Reading a minibinder interface, change by change

The surface this binder covers is a run of exposed strands, with adjoining loops and a short helical stretch, on a glycoside hydrolase family 95-like protein from an unclassified Paenibacillus. The sequence may represent a single domain.

Target: MAVLAEWCLDIPAEMLLQSHVGELHLLPALPKAWADGTVRGLRGRGGYTADLRWAVGKLREAELVTSHAGVCRLRVPHAAKHVVYGQDGAPIETALTDYGSAEFHAQKNMRYRIALL

Starting binder, 88 residues: DSSPPPTMIIKLRASGGIKLIIRISAKRPRELRRRLEEVFKALFEAADEYEERLKRKGVKGAAERADRIRRRFREVRRAALAEIERHA

The binder's first strand pairs with the target backbone from M1 to L9, and its second with the target from D36 to R40. Its first helix lies against target P12, E14, M15 and W34, and its second against target W7 and L9. All structures and effects on binding here are computed, not measured. Each trial alters the best design so far, initially the starting binder.

1. Binder L12, in the first strand, rests on target L9, and binder I22, in the second, rests on target W34. Would you expect L12V/I22P to destabilise the complex? Prediction: yes, severely. No reliable bound arrangement emerges, and the pair is dropped. Proline lacks a backbone NH and fits strands poorly, while valine shortens a hydrophobic contact, so either could be responsible.

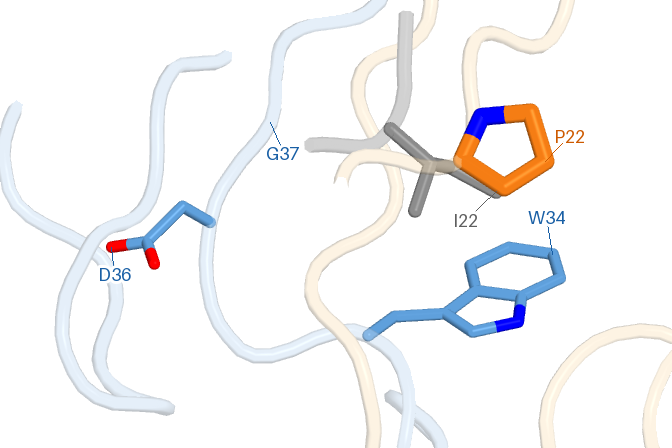
I22P overlaid on the earlier pose near target W34, D36 and G37, with the old side chain gray, the new one orange and target residues blue. Here and below, any dashes link polar atoms that lie close in one sampled model; some don't hold up in repeat predictions, and the text doesn't count them.

2. Binder R23, in the second strand, makes a backbone hydrogen bond with target D36. Does R23W leave the target bound more firmly than the best design so far does? Prediction: no, far less firmly. The variant cannot be placed with confidence and is discarded. Tryptophan could make the same backbone bond, so its bulk or the missing charge may be the trouble, but there are no trustworthy contacts to consult.

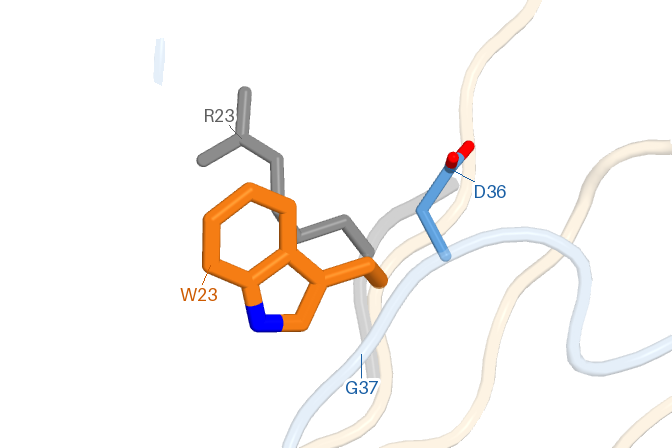
R23W overlaid on the earlier pose, beside target D36 and G37.

3. Binder Y50, in the first helix, leans on target P12. If Y50E were made, would binding suffer? Prediction: no, it would improve, and this becomes the best design so far. The glutamate only grazes target P12, and binder R72 loses its packing against target L9. The ring is evidently dispensable, though these contacts do not explain the gain.

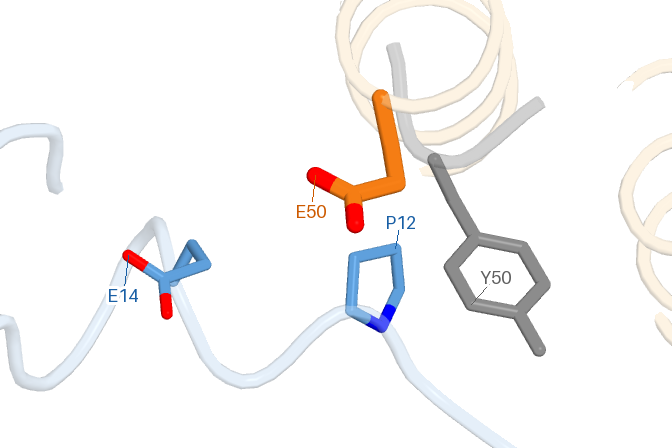
Y50E with target P12 and E14.

4. Binder S15, in the loop between the strands, just brushes target D10. Is S15T harmful or helpful? Prediction: neither, apparently, so serine stays. Threonine forms a hydrogen bond to target D10, but such a bond may do little more than replace one with water.

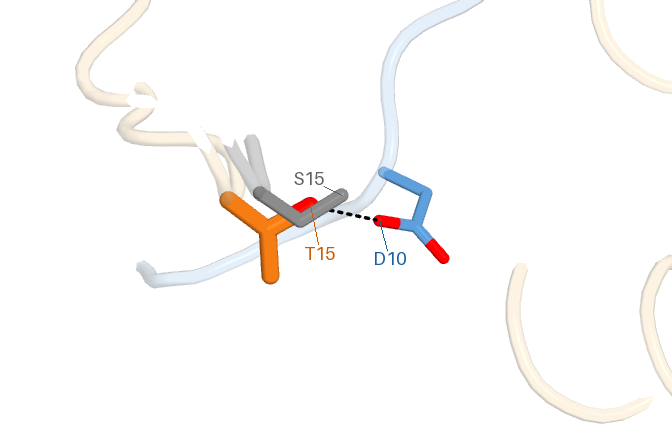
S15T beside target D10.

5. Binder V76, in the second helix, sits against target W7. We want a binder at least as good as the best design so far: does V76F clear that bar? Prediction: yes, it roughly matches it, without displacing it. The phenylalanine lies against target A5 instead, perhaps trading one nonpolar contact for another of similar worth.

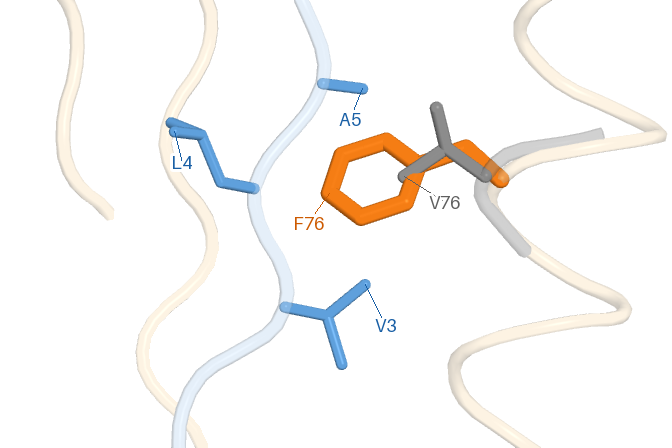
V76F near target V3, L4 and A5, with the old binder overlaid on the new pose.

6. Binder K19, in the second strand, pairs backbones with target R40, while binder E38, in the first helix, skims target A33. Should K19R/E38V destabilise the complex? Prediction: yes, greatly, and neither change is kept. Valine settles against target A33. Arginine retains the backbone bond but presses its positive charge close to target R40. Repulsion is a plausible cause, although valine also suits helices less well than glutamate.

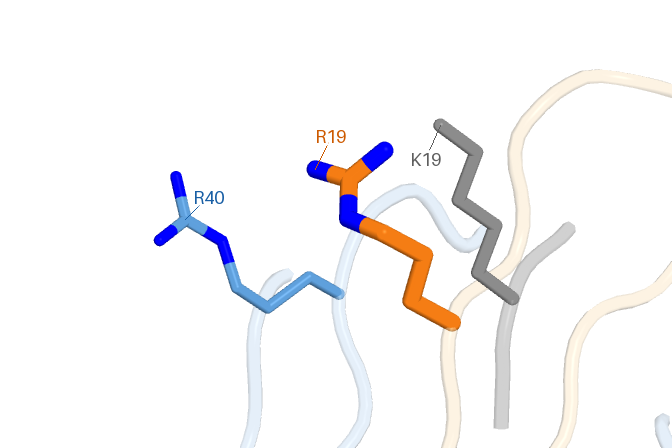
K19R beside target R40.

7. Neither binder I10, in the first strand, nor binder G16, in the following loop, has a steady contact with the target. Does I10L/G16D give a firmer hold? Prediction: yes, much firmer, and both changes join Y50E in the best design so far. Leucine reaches target W7, while aspartate makes no lasting contact. Binder M8 now also meets target W7, binder I18 meets target I11, and binder P6 packs against target M1. Leucine branches farther from the backbone than isoleucine, which may help it cover the tryptophan ring. Aspartate could also steady the loop, so the credit cannot be divided.

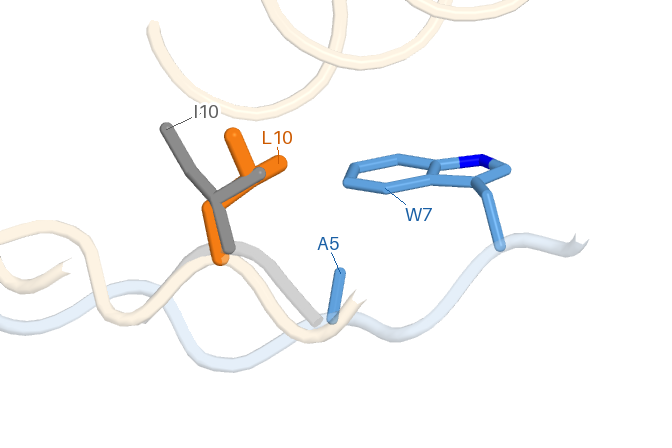
I10L with target A5 and W7.

8. Binder P4, in the opening loop, lightly touches target M1. Binder R72, in the second helix, now lies on target L9 and hydrogen-bonds to the backbone of target C8. Would binding suffer with P4V/R72L? Prediction: yes, badly, so the pair is set aside. Valine remains peripheral. Leucine keeps the contact with target L9 but cannot supply the hydrogen bond, a possible cause of the decline. A new salt bridge from binder R68 to target D10 does not compensate.

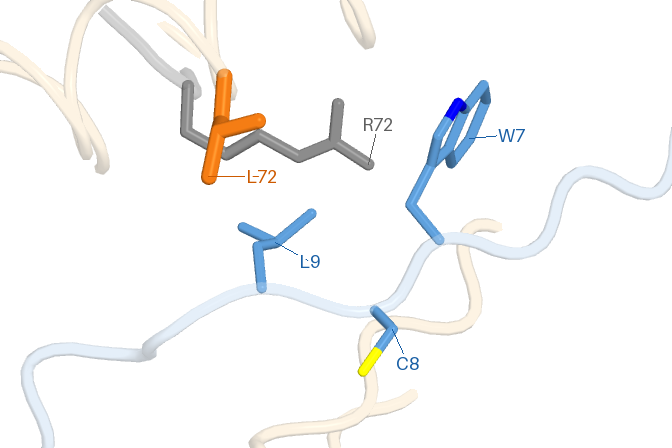
R72L with target W7, C8 and L9.

9. Binder L43, in the first helix, rests against target W34. Does L43G help or harm? Prediction: it apparently harms, and leucine stays. Glycine hardly reaches the ring, and new backbone bonds to target M1 and L9 elsewhere do not make up the difference. Removing the side chain probably leaves a hydrophobic gap and loosens the helix.

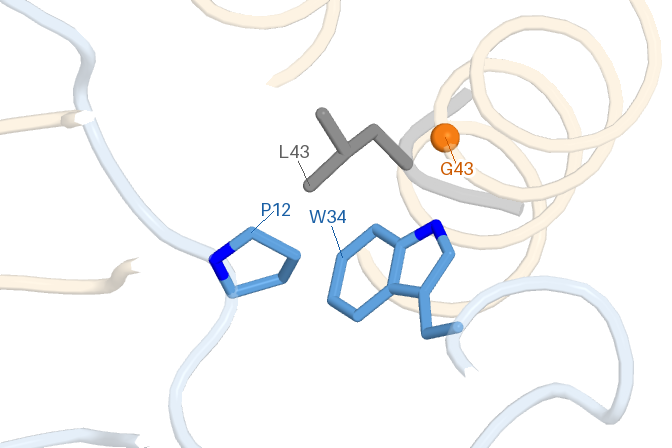
L43G with target P12 and W34.

10. Binder E38 only skims target A33, while binder R72 engages target C8 and L9. Does E38K/R72P at least equal the best design so far? Prediction: no, it falls far short and is dropped. Lysine is as marginal as glutamate was. Proline loses the hydrogen bond and scarcely meets target L9, while binder I69 and V76 lose their packing on target D10 and L9, respectively. A proline distorting the second helix would fit this, though it is not tested alone.

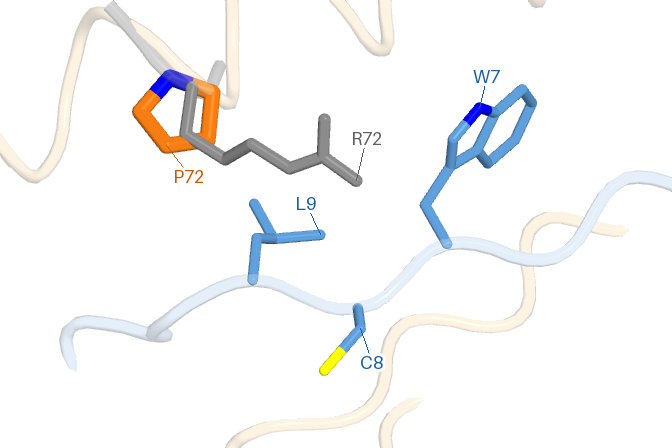
R72P with target W7, C8 and L9.

11. Binder L12 and V76 both cover target W7 and L9, from the first strand and second helix respectively. Would you expect L12Q/V76M to destabilise the complex? Prediction: yes, markedly, and neither is adopted. Methionine preserves both contacts. Glutamine hydrogen-bonds to the backbone of target L9 and packs against target L9 and I11, but leaves target W7. Since position 76 tolerated phenylalanine earlier, the polar amide in a hydrophobic cluster is the likelier cause.

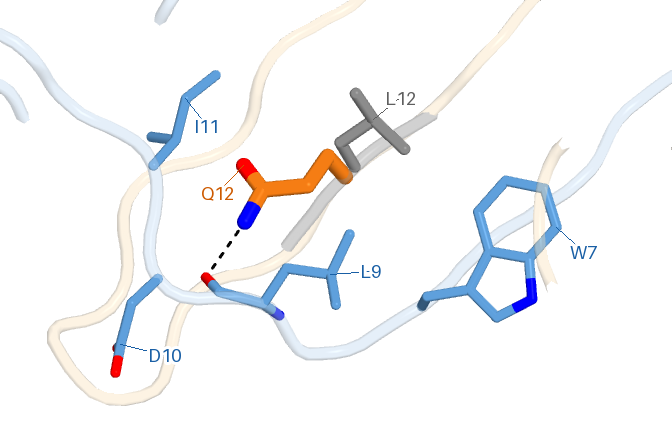
L12Q with target W7, L9, D10 and I11.

12. Binder K11, in the first strand, lies across target L4 and E6 and pairs backbones with target A5 and W7. Binder I84, in the second helix, grazes target M1 and V3. Is the target held more firmly with K11R/I84L? Prediction: no, about as firmly, so the design is unchanged. Arginine reproduces lysine's contacts, and leucine just brushes target V3. Both changes conserve the side chain's character, which probably explains the tolerance.

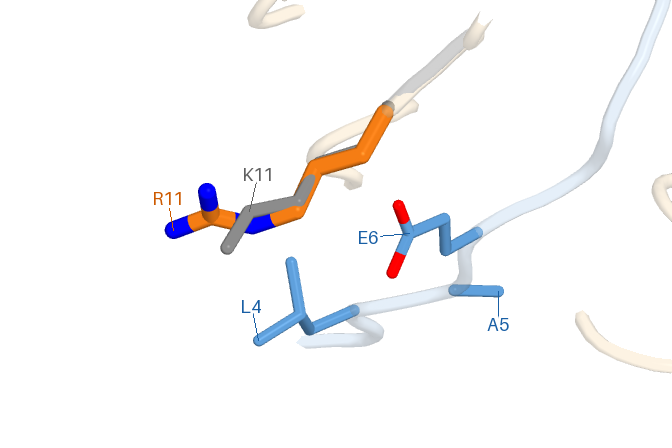
K11R with target L4, A5 and E6.

13. Binder P6, just before the first strand, touches target M1, and binder I18, in the second strand, nestles against target I11 and L42. If we made P6I/I18D, would binding suffer? Prediction: yes, heavily, and the pair is rejected. Isoleucine maintains the contact with target M1, but aspartate only grazes target I11, R40 and G41. Placing a charge where a hydrophobic side chain fitted is probably the larger cost.

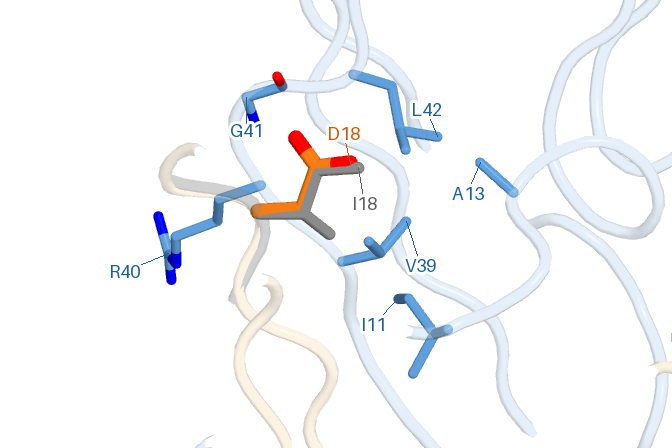
I18D with target I11, V39, R40 and L42.

14. Binder A46, in the first helix, fits against target P12 and M15. Is A46L harmful or helpful? Prediction: very harmful, apparently, so alanine stays. Leucine meets target M15 and W34 but no longer P12, while binder L12 loses target W7 and binder A14 loses target I11. The larger side chain may wedge the surfaces apart.

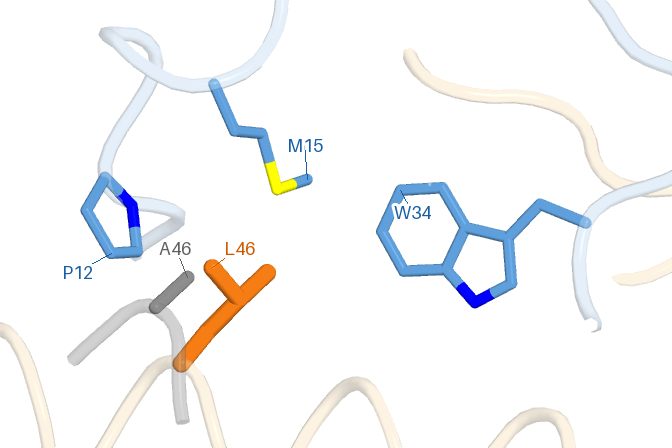
A46L with target P12, M15 and W34.

15. Consider that same alanine against target P12 and M15. Does A46T meet the standard of the best design so far? Prediction: no, it falls short and is not kept. Threonine retains both contacts, though binder M8 and I18 lose their packing on target W7 and I11. Together with leucine's larger penalty, this suggests a tight space. Threonine's weak preference for helices may also contribute.

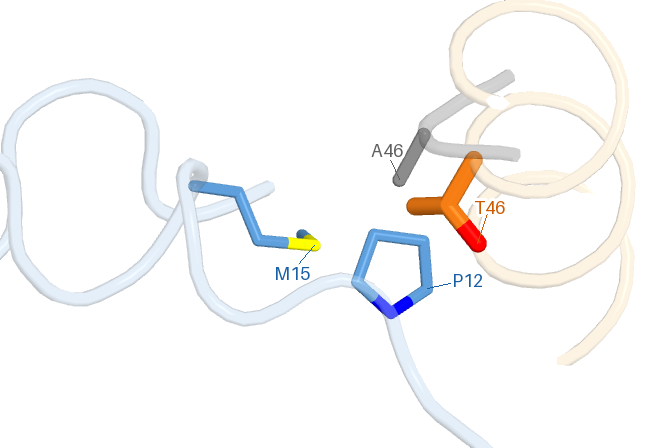
A46T with target P12 and M15.

16. Binder R13, in the first strand, forms a salt bridge with target E6, lies against target E6 and C8, and pairs backbones with target W7 and L9. Binder R53, in the first helix, rests on target E14. Should R13E/R53A destabilise the complex? Prediction: yes, and both arginines stay. Glutamate keeps the backbone bonds but brings a like charge close to target E6, while alanine has no steady contact. Either the repulsion or the lost packing could account for the result.

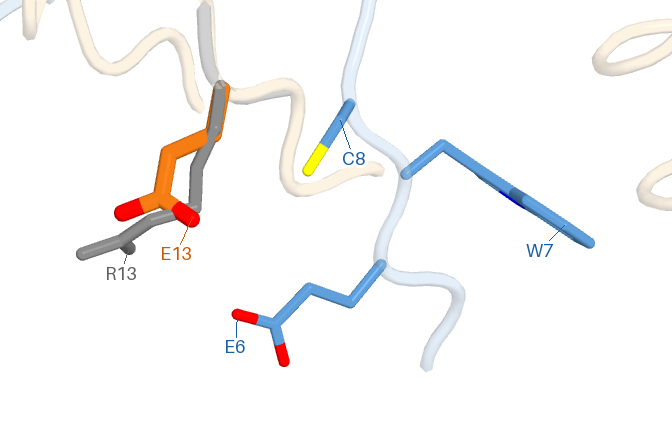
R13E with target E6, W7 and C8.

The best design overall carries I10L/G16D/Y50E and is predicted to bind far better than the starting binder, with a confidently modelled interface.

Final binder: DSSPPPTMILKLRASDGIKLIIRISAKRPRELRRRLEEVFKALFEAADEEEERLKRKGVKGAAERADRIRRRFREVRRAALAEIERHA

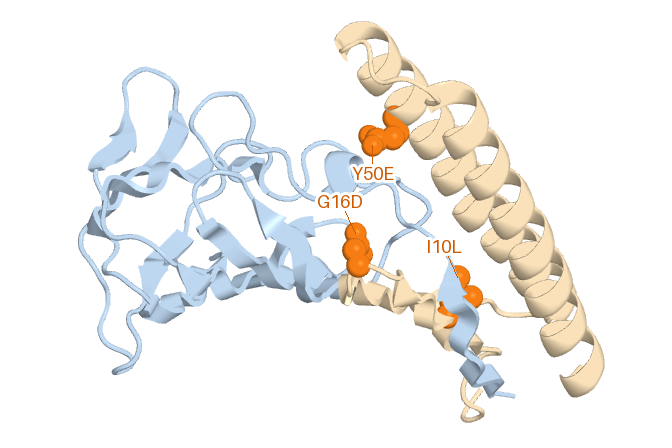
The final complex, with the target pale blue, the binder pale orange and the side chains that differ from the start as orange spheres.

What does this target want? The predictions favor two intact binder strands: positions 7 to 13 pairing with target M1 to L9, and positions 19 to 23 with target R40 to D36. Around them they favor hydrophobic side chains: binder M8, L10, L12 and V76 on target W7, binder I18 against target I11 and L42, and binder L20, I22 and L43 on target W34. Binder position 46 does best as a small alanine.

The models also favor arginine at binder 13 for target E6 and at binder 72 for the backbone of target C8, though both inferences come from paired changes. Glutamate is preferred to tyrosine at binder 50, and aspartate at 16 is supported only alongside L10. Binder positions 11, 15, 76 and 84 show some latitude.

The predictions argue against proline within the strands or helices, polar side chains in the hydrophobic clusters, glycine at binder 43, tryptophan at binder 23, extra bulk at binder 46, and like charges pressed against target E6 or R40.